The target is UPF0145 protein CD630_17110 from Clostridioides difficile.

Target sequence: MLIVTTEKVEGKKISKVLGLVRGSTIRAKHVGKDIGASFKNLVGGELTGYNEMLTEARQIAIGRMVEDAEAKGANAVIAFRLSSASVMQGAAEMLAYGTAVVLEDDNSILEK

Starting minibinder sequence: SNSDDDDETIIFIGNLRKGTIYVEISRARLRMEVYFRPRGAPHSRKVLDFDIDEDYDEILSFLRWLARENPKARLLLELFRRVFPR

Predicted structure:
């Protein structure tokens, strides 16, 4: 699945607009308030596992958005956005969203 | 949304025989990062990290290989070549 932040893909036309697609994850973790020393380390610096957990949450949210897009018959997602927000102590929500489309070659370009 | 260099990100996610591949391209940083999650593994790992200016030929070779392994990645290869011409 191709995913772009722009509304257009050079050399392609949008043959179908399939609508909004989204994927999210909420990471319920043991690292919230119940591990206060880790919270202090986060405020003063970065924990080794914290970066890996944020990377994983992003990829899971995008994967769920792609499943939604594939179910609609899309070959791409345009106007992609990723949002991150704290939803509770030490937990984060990642929301991936965009517009599912079908891209085709722009034949008017091919003749030049 | 704008075609501003600072905001432009290109992502590809696809299945390979041995797992899931994630490709992330930052136009603002001129970098391409590749992550792979082996089948049955709980996590992905970064397996490649390219500088688009310095590793251009290596990137093209990788994207051509990826398009052979997953034909849907042809859209990524075509877009890369248009956005980052040599």
């Amino acid at each position: 699945m191709l995913i772009v932040t722009t509304e257009k893909v050079e050399g392609k036309k949008i043959s179908k607009v399939l609508g909004l697609v989204r994927g999210s994850t909420i990471r319920a973790k043991h690292v919230g308030k119940d591990i206060g020393a880790s919270f202090k380390n986060l405020v003063g610096g970065e924990l080794t596992g914290y970066n890996e957990m944020l990377t994983e949450a992003r990829q899971i949210a995008i994967g769920r958005m792609v499943e939604d897009a594939e179910a609609k018959g899309a070959n791409a997602v345009i106007a992609f956005r990723l949002s991150s927000a704290s939803v509770m102590q030490g937990a984060a929500e990642m929301l991936a969203y965009g517009t599912a489309v079908v891209l085709e070659d722009d034949n008017s370009i091919l003749e030049k | 949304s704008n075609s501003d260099d600072d905001d432009e990100t290109i992502i590809f996610i696809g299945n390979l025989r041995k797992g899931t591949i994630y490709v992330e391209i930052s136009r603002a940083r001129l970098r391409m990062e590749v992550y792979f999650r082996p089948r049955g593994a709980p996590h992905s790992r970064k397996v490649l990290d390219f500088d688009i200016d310095e590793d251009y030929d290596e990137i093209l070779s990788f994207l051509r290989w990826l398009a052979r392994e997953n034909p849907k990645a042809r859209l990524l290869l075509e877009l890369f070549r248009r956005v980052f011409p040599r």

Structures and outcomes alike are computed rather than measured, with each effect resting on a model's assessment of the interface.

## Mutant 1

What does S1G+Y22D do to the starting design, the current lead? Binder S1 makes no steady target contact, while Y22, on the second strand, rests against target Q59.

Prediction: The pair is expected to hurt. G1 also stays clear of the target, and D22 hardly reaches Q59. Trading a broad ring for a short, charged side chain is the likelier cause.

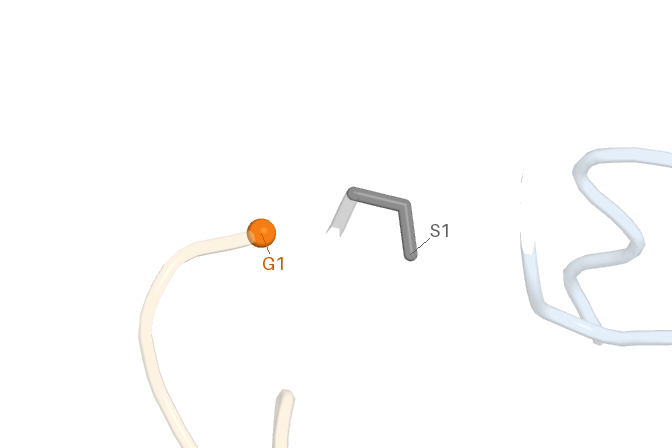
S1G, with the old binder overlaid on the new pose and no target residue near enough to draw; close-ups show old side chains in gray, new ones in orange and target residues in blue. Only one of the repeated predictions is pictured each time, with dashes for its possible hydrogen bonds; the text goes by what most predictions agree on, which may be fewer bonds.

## Mutant 2

How does Y35N+L75A fare? Y35, on the binder's third strand, grazes target T55, R58 and Q59. L75, on its third helix, lies against target L2 and K12.

Prediction: Binding is much less likely, by the model, which finds no reliable placement for the binder. Both changes shrink side chains, and alanine may leave target L2 poorly covered, but their effects cannot be separated.

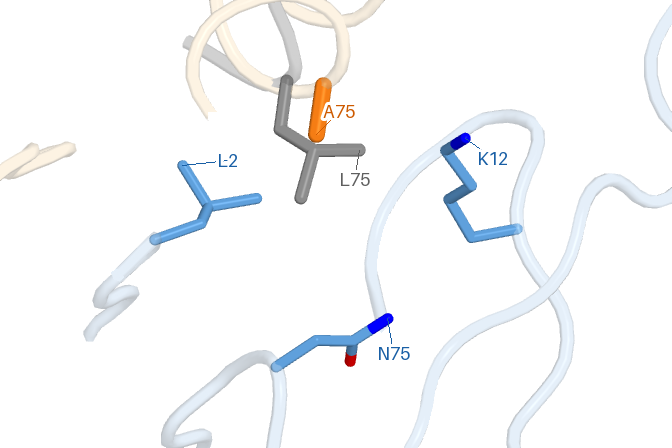
L75A beside target L2, K12 and N75.

## Mutant 3

What follows from Y35H+S44R? Binder Y35 lightly brushes target T55, R58 and Q59, and loop residue S44 hydrogen-bonds to that same Q59.

Prediction: This is computed to be strongly unfavorable, and the docking becomes uncertain. A long arginine may be unable to reproduce serine's short-range bond, though the smaller, more polar ring at 35 could also contribute.

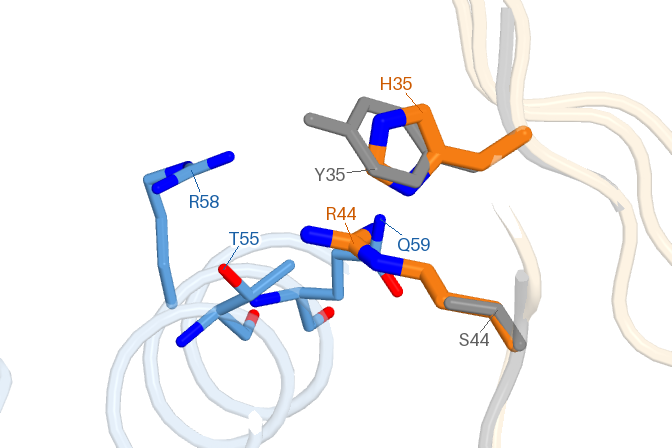
S44R and Y35H overlaid on the earlier pose, near target T55, R58 and Q59.

## Mutant 4

What about I10M+I11A, in the binder's first strand? I10 touches target V4. I11 pairs its backbone with target I3, and its side chain meets target I3 and F80.

Prediction: Predicted binding is sharply reduced, with no dependable complex. Isoleucine branches next to the backbone, which favors strands. Both changes remove that branch, and alanine also gives up hydrophobic bulk, plausibly loosening the pairing.

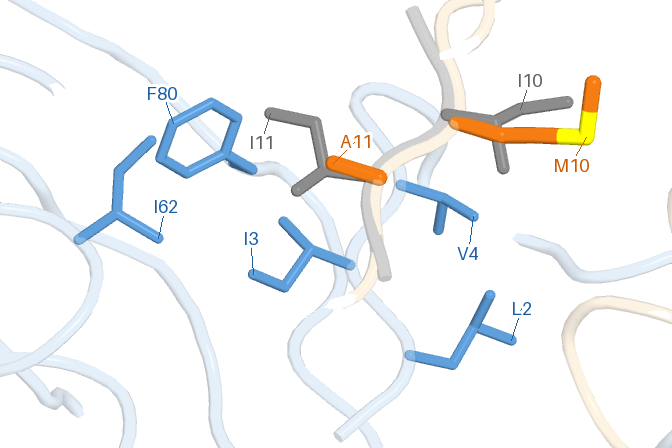
I11A and I10M with target L2, I3, V4, I62 and F80.

## Mutant 5

How does L76R+R82N affect the interface? On the binder's third helix, L76 contacts target L2, and R82 lies along target E10 and G11.

Prediction: The mutant is expected to hurt badly, and the model cannot settle on a pose. A charge against hydrophobic L2 is a likely cost, although this pair alone cannot assign the blame.

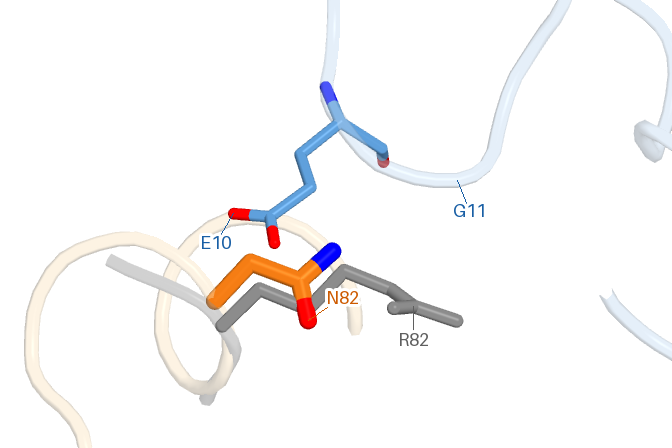
R82N overlaid on the earlier pose, beside target E10 and G11.

## Mutant 6

What is the effect of I13L+E78T? Binder I13, in the first strand, forms a backbone hydrogen bond with target M1 and touches target I3. E78, on the third helix, makes a salt bridge with target K12 but sits near the like-charged target D105.

Prediction: The pair is predicted to impair binding. L13 keeps the backbone bond and shifts to target I62 and V66, and binder Y22 also reaches I62. T78 only skims K12, so the lost salt bridge may outweigh these gains.

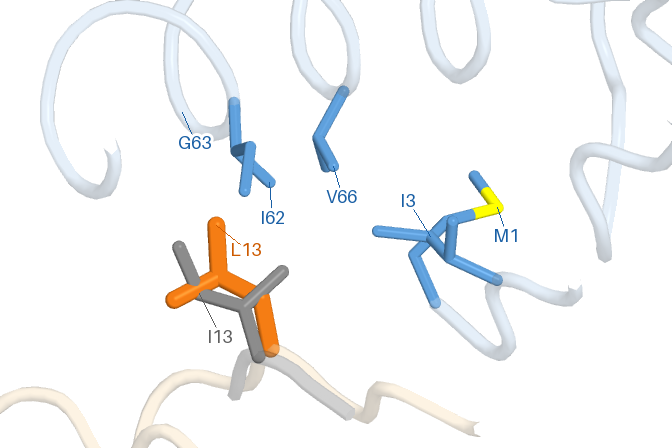
I13L among target M1, I3, I62, G63 and V66.

## Mutant 7

Where does E8M+I13Q lead? Binder E8, in the loop before the first strand, leans on target T6. I13 bonds to the backbone of target M1, with its side chain against target I3.

Prediction: Predicted binding is greatly improved, and this becomes the current lead. M8 still meets T6, while Q13 keeps the backbone bond and now touches target V66. Methionine may cover the target's surface better than a charged glutamate, but the contacts do not explain so large a gain or show which change supplies it.

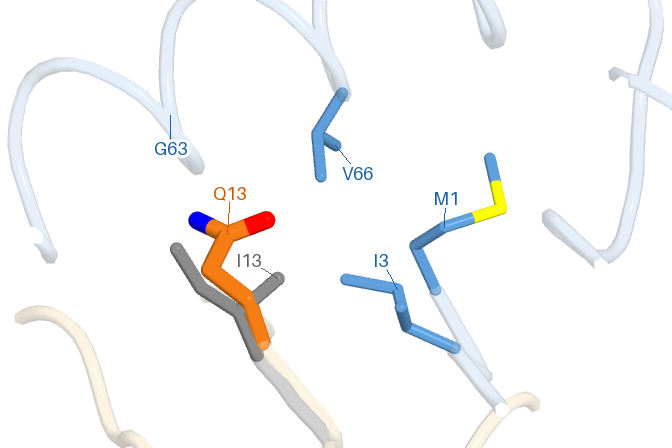
I13Q near target M1, I3, G63 and V66.

## Mutant 8

How does I10L+R82E compare with the current lead? Binder I10 sits against target V4, and R82 against target E10 and G11.

Prediction: Binding is far less likely, by the model. L10 still touches V4, but E82 has little contact with E10. Repulsion between the two glutamates is plausible, and leucine may also support the strand less well.

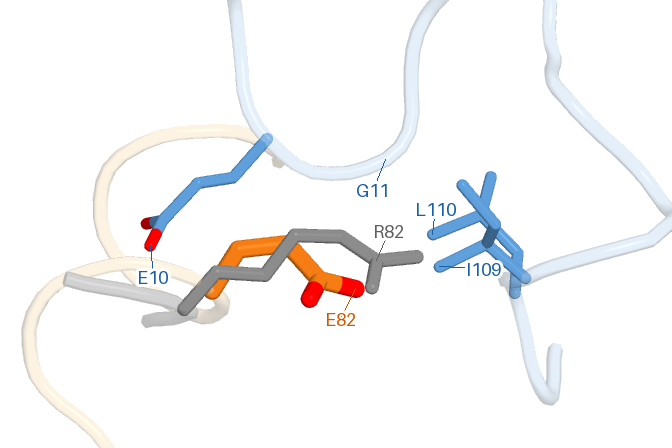
R82E with target E10, G11, I109 and L110.

## Mutant 9

What happens with E54R+R82N? Binder E54 is a loop residue with no lasting target contact, while R82 rests on target E10 and G11.

Prediction: The pair is computed to be favorable and is carried forward. R54 stays off the interface. N82 touches target E10 and hydrogen-bonds to its backbone, a natural role for a short amide, though the charge reversal at 54 could act indirectly. R82N also appeared in mutant 5, which points to L76R as the trouble there.

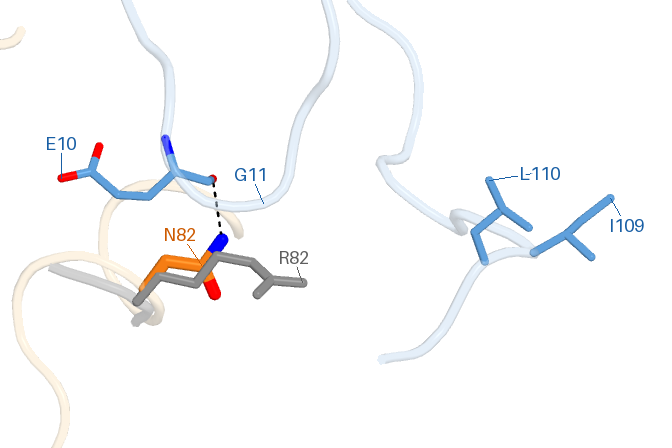
R82N with target E10, G11, I109 and L110.

## Mutant 10

What does D7E+F12V do? D7, on the binder's first helix, now only grazes target T5. F12, in the first strand, covers target M1.

Prediction: Predicted binding is severely reduced, and no trustworthy pose emerges. Valine suits strands but offers much less surface than phenylalanine, so lost coverage of M1 seems a likelier cause than the mild change at 7.

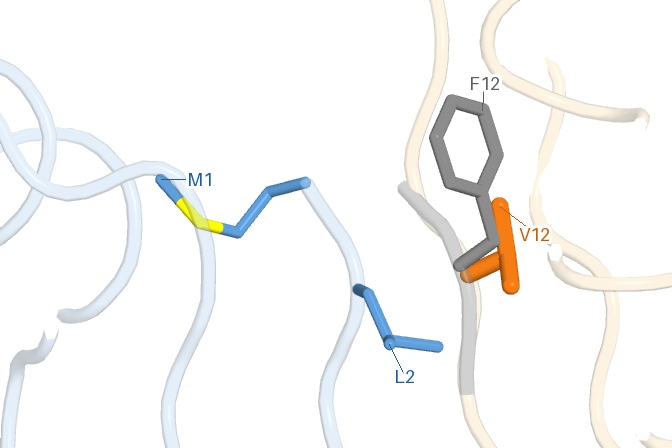
F12V beside target M1 and L2.

## Mutant 11

How about I11L+F12D? Binder I11 pairs with the backbone of target I3 and nestles against target I3 and F80. Its neighbor F12 contacts target M1.

Prediction: These changes are expected to hurt greatly, leaving the binder's position unresolved. Aspartate is a poor strand former and a poor partner for methionine. Leucine's different branching may add to the cost.

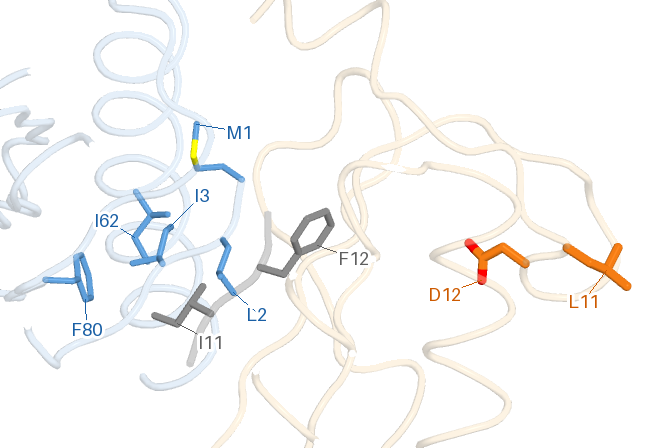
I11L and F12D overlaid on the earlier pose, with target M1, L2, I3, I62 and F80.

## Mutant 12

What comes of I11M+V83I? Binder I11 meets target I3 and F80, and V83, on the third helix, touches target E10.

Prediction: The mutant is computed to be unfavorable. M11 retains both contacts and the backbone bond to I3, while I83 largely withdraws from E10. Either that withdrawal or a preference for isoleucine's shape at 11 could be responsible.

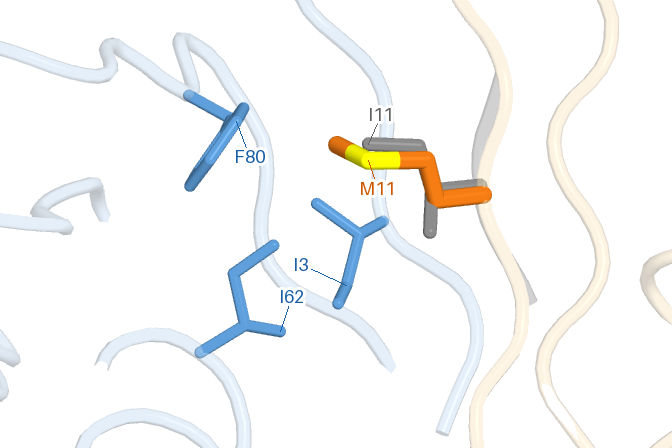
I11M against target I3, I62 and F80.

## Mutant 13

How does the model treat D7N+T9I? Binder D7 just brushes target T5. T9, in the first strand, makes two hydrogen bonds to T5 through its backbone.

Prediction: The pair is predicted to improve binding and becomes the current lead. N7 remains marginal, while I9 keeps both bonds and adds side-chain contact with T5. Binder Q13 loses contact with target V66, and binder L79 with target E10. Isoleucine retains threonine's branching with more nonpolar surface, which may explain the gain, though removing the charge at 7 could also help.

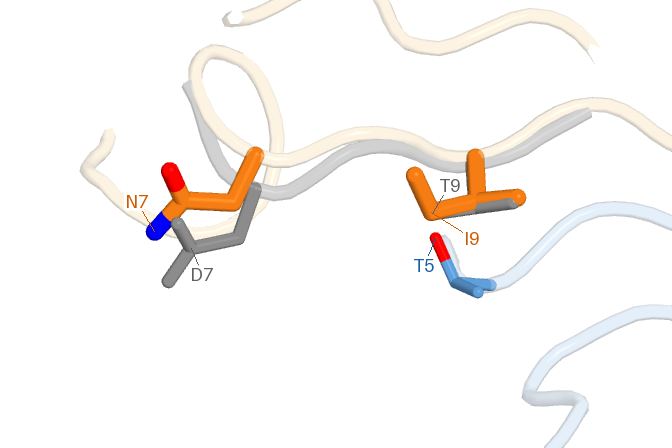
T9I and D7N beside target T5.

## Mutant 14

What is the result of I10W+L79W? Binder I10 contacts target V4, and L79, on the third helix, lies against target L2 and V9.

Prediction: Binding is much less likely, by the model, and no convincing arrangement is found. Two bulky rings may crowd surfaces that smaller hydrophobic side chains already fit.

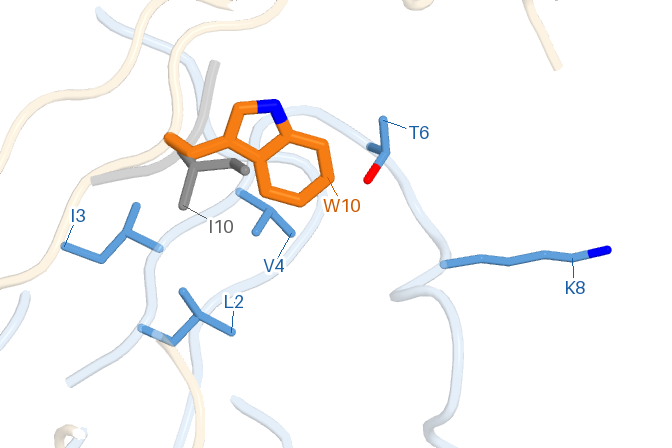
I10W near target L2, I3, V4, T6 and K8.

## Mutant 15

What does Q13R+L76T bring? Binder Q13 holds target M1 by a backbone hydrogen bond, and L76 rests against target L2.

Prediction: Predicted binding is heavily reduced. R13 keeps the bond and reaches target I62, G63 and V66, and binder L79 regains target E10, but T76 scarcely meets L2. As with L76R, losing leucine here may be costly, and arginine's charge may also sit poorly on its nonpolar patch.

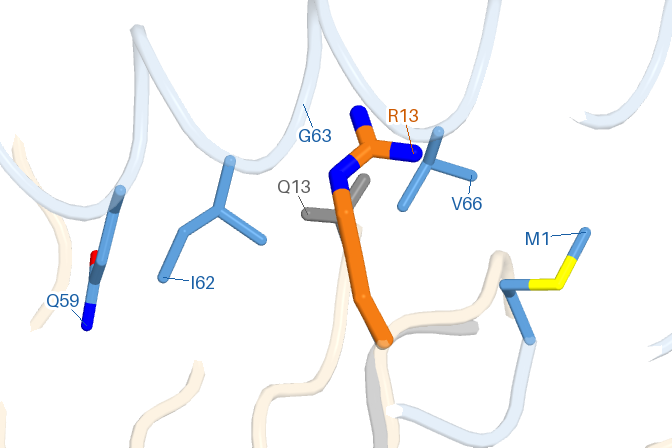
Q13R with target M1, Q59, I62, G63 and V66.

## Mutant 16

How does I9N+I10W turn out? Binder I9 hydrogen-bonds to target T5 and lies against it, while I10 touches target V4.

Prediction: This is computed to be highly unfavorable. W10 still meets V4, but N9 loses the bonds to T5 and only grazes target I3, V4 and T5. Binder M8 lets go of V4 and N82 of target E10, although Q13 regains target V66. The strand pairing probably frays once both isoleucines are gone.

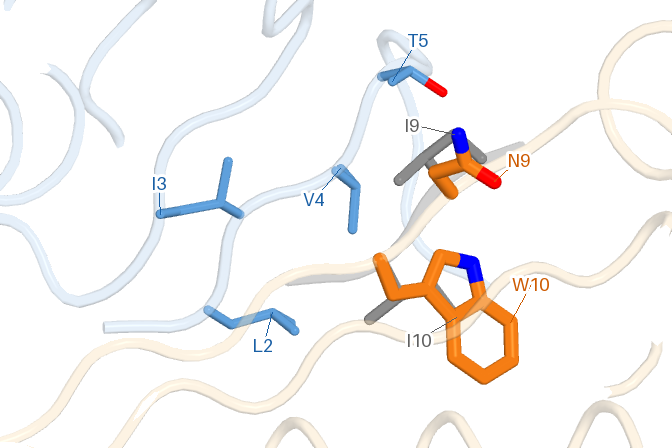
I9N and I10W along target L2, I3, V4 and T5.

## The resulting design

The best design overall is mutant 13, which carries D7N+E8M+T9I+I13Q+E54R+R82N. Its interface is modelled with confidence, and its predicted binding is greatly improved over the start.

Final sequence: SNSDDDNMIIIFQGNLRKGTIYVEISRARLRMEVYFRPRGAPHSRKVLDFDIDRDYDEILSFLRWLARENPKARLLLELFRNVFPR

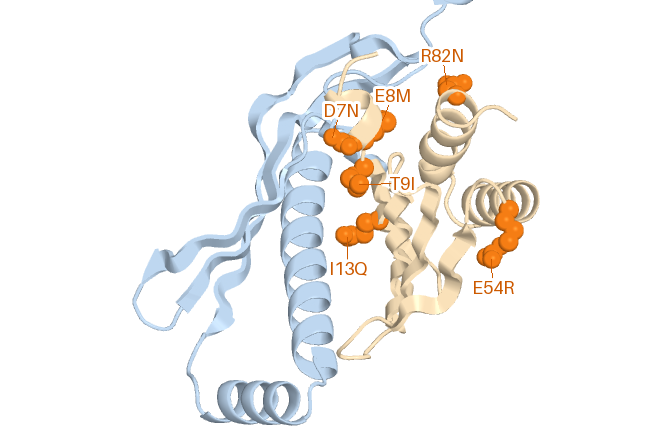
The final complex, with the target in pale blue, the binder in pale orange and side chains that differ from the start as orange spheres.

## What this target wants

The predictions favor a binder strand paired with the target's first residues, with binder positions 9, 11 and 13 bonding through their backbones to T5, I3 and M1. They favor isoleucine at 9, 10 and 11 and phenylalanine at 12, flanked by methionine at 8 and glutamine at 13.

On the binder's third helix, they favor leucines at 75, 76 and 79 around target L2, glutamate at 78 for target K12, and asparagine at 82 for the backbone of target E10. Binder K72 also forms a salt bridge with target E70, though it was never varied.

Against the target's helix, the favored design keeps tyrosines at 22 and 35, over Q59 and T55, and a small hydrogen-bonding serine at 44 for Q59. Binder E24 and H43, both untested, engage target R58 and E56.

The predictions argue against replacing the strand's isoleucines at 10 and 11, shrinking or charging the side chains that cover target M1 and L2, introducing tryptophan at 10 or 79, and placing an acid at 82 beside target E10. Because every mutant combined two changes, these preferences for individual positions remain inferences.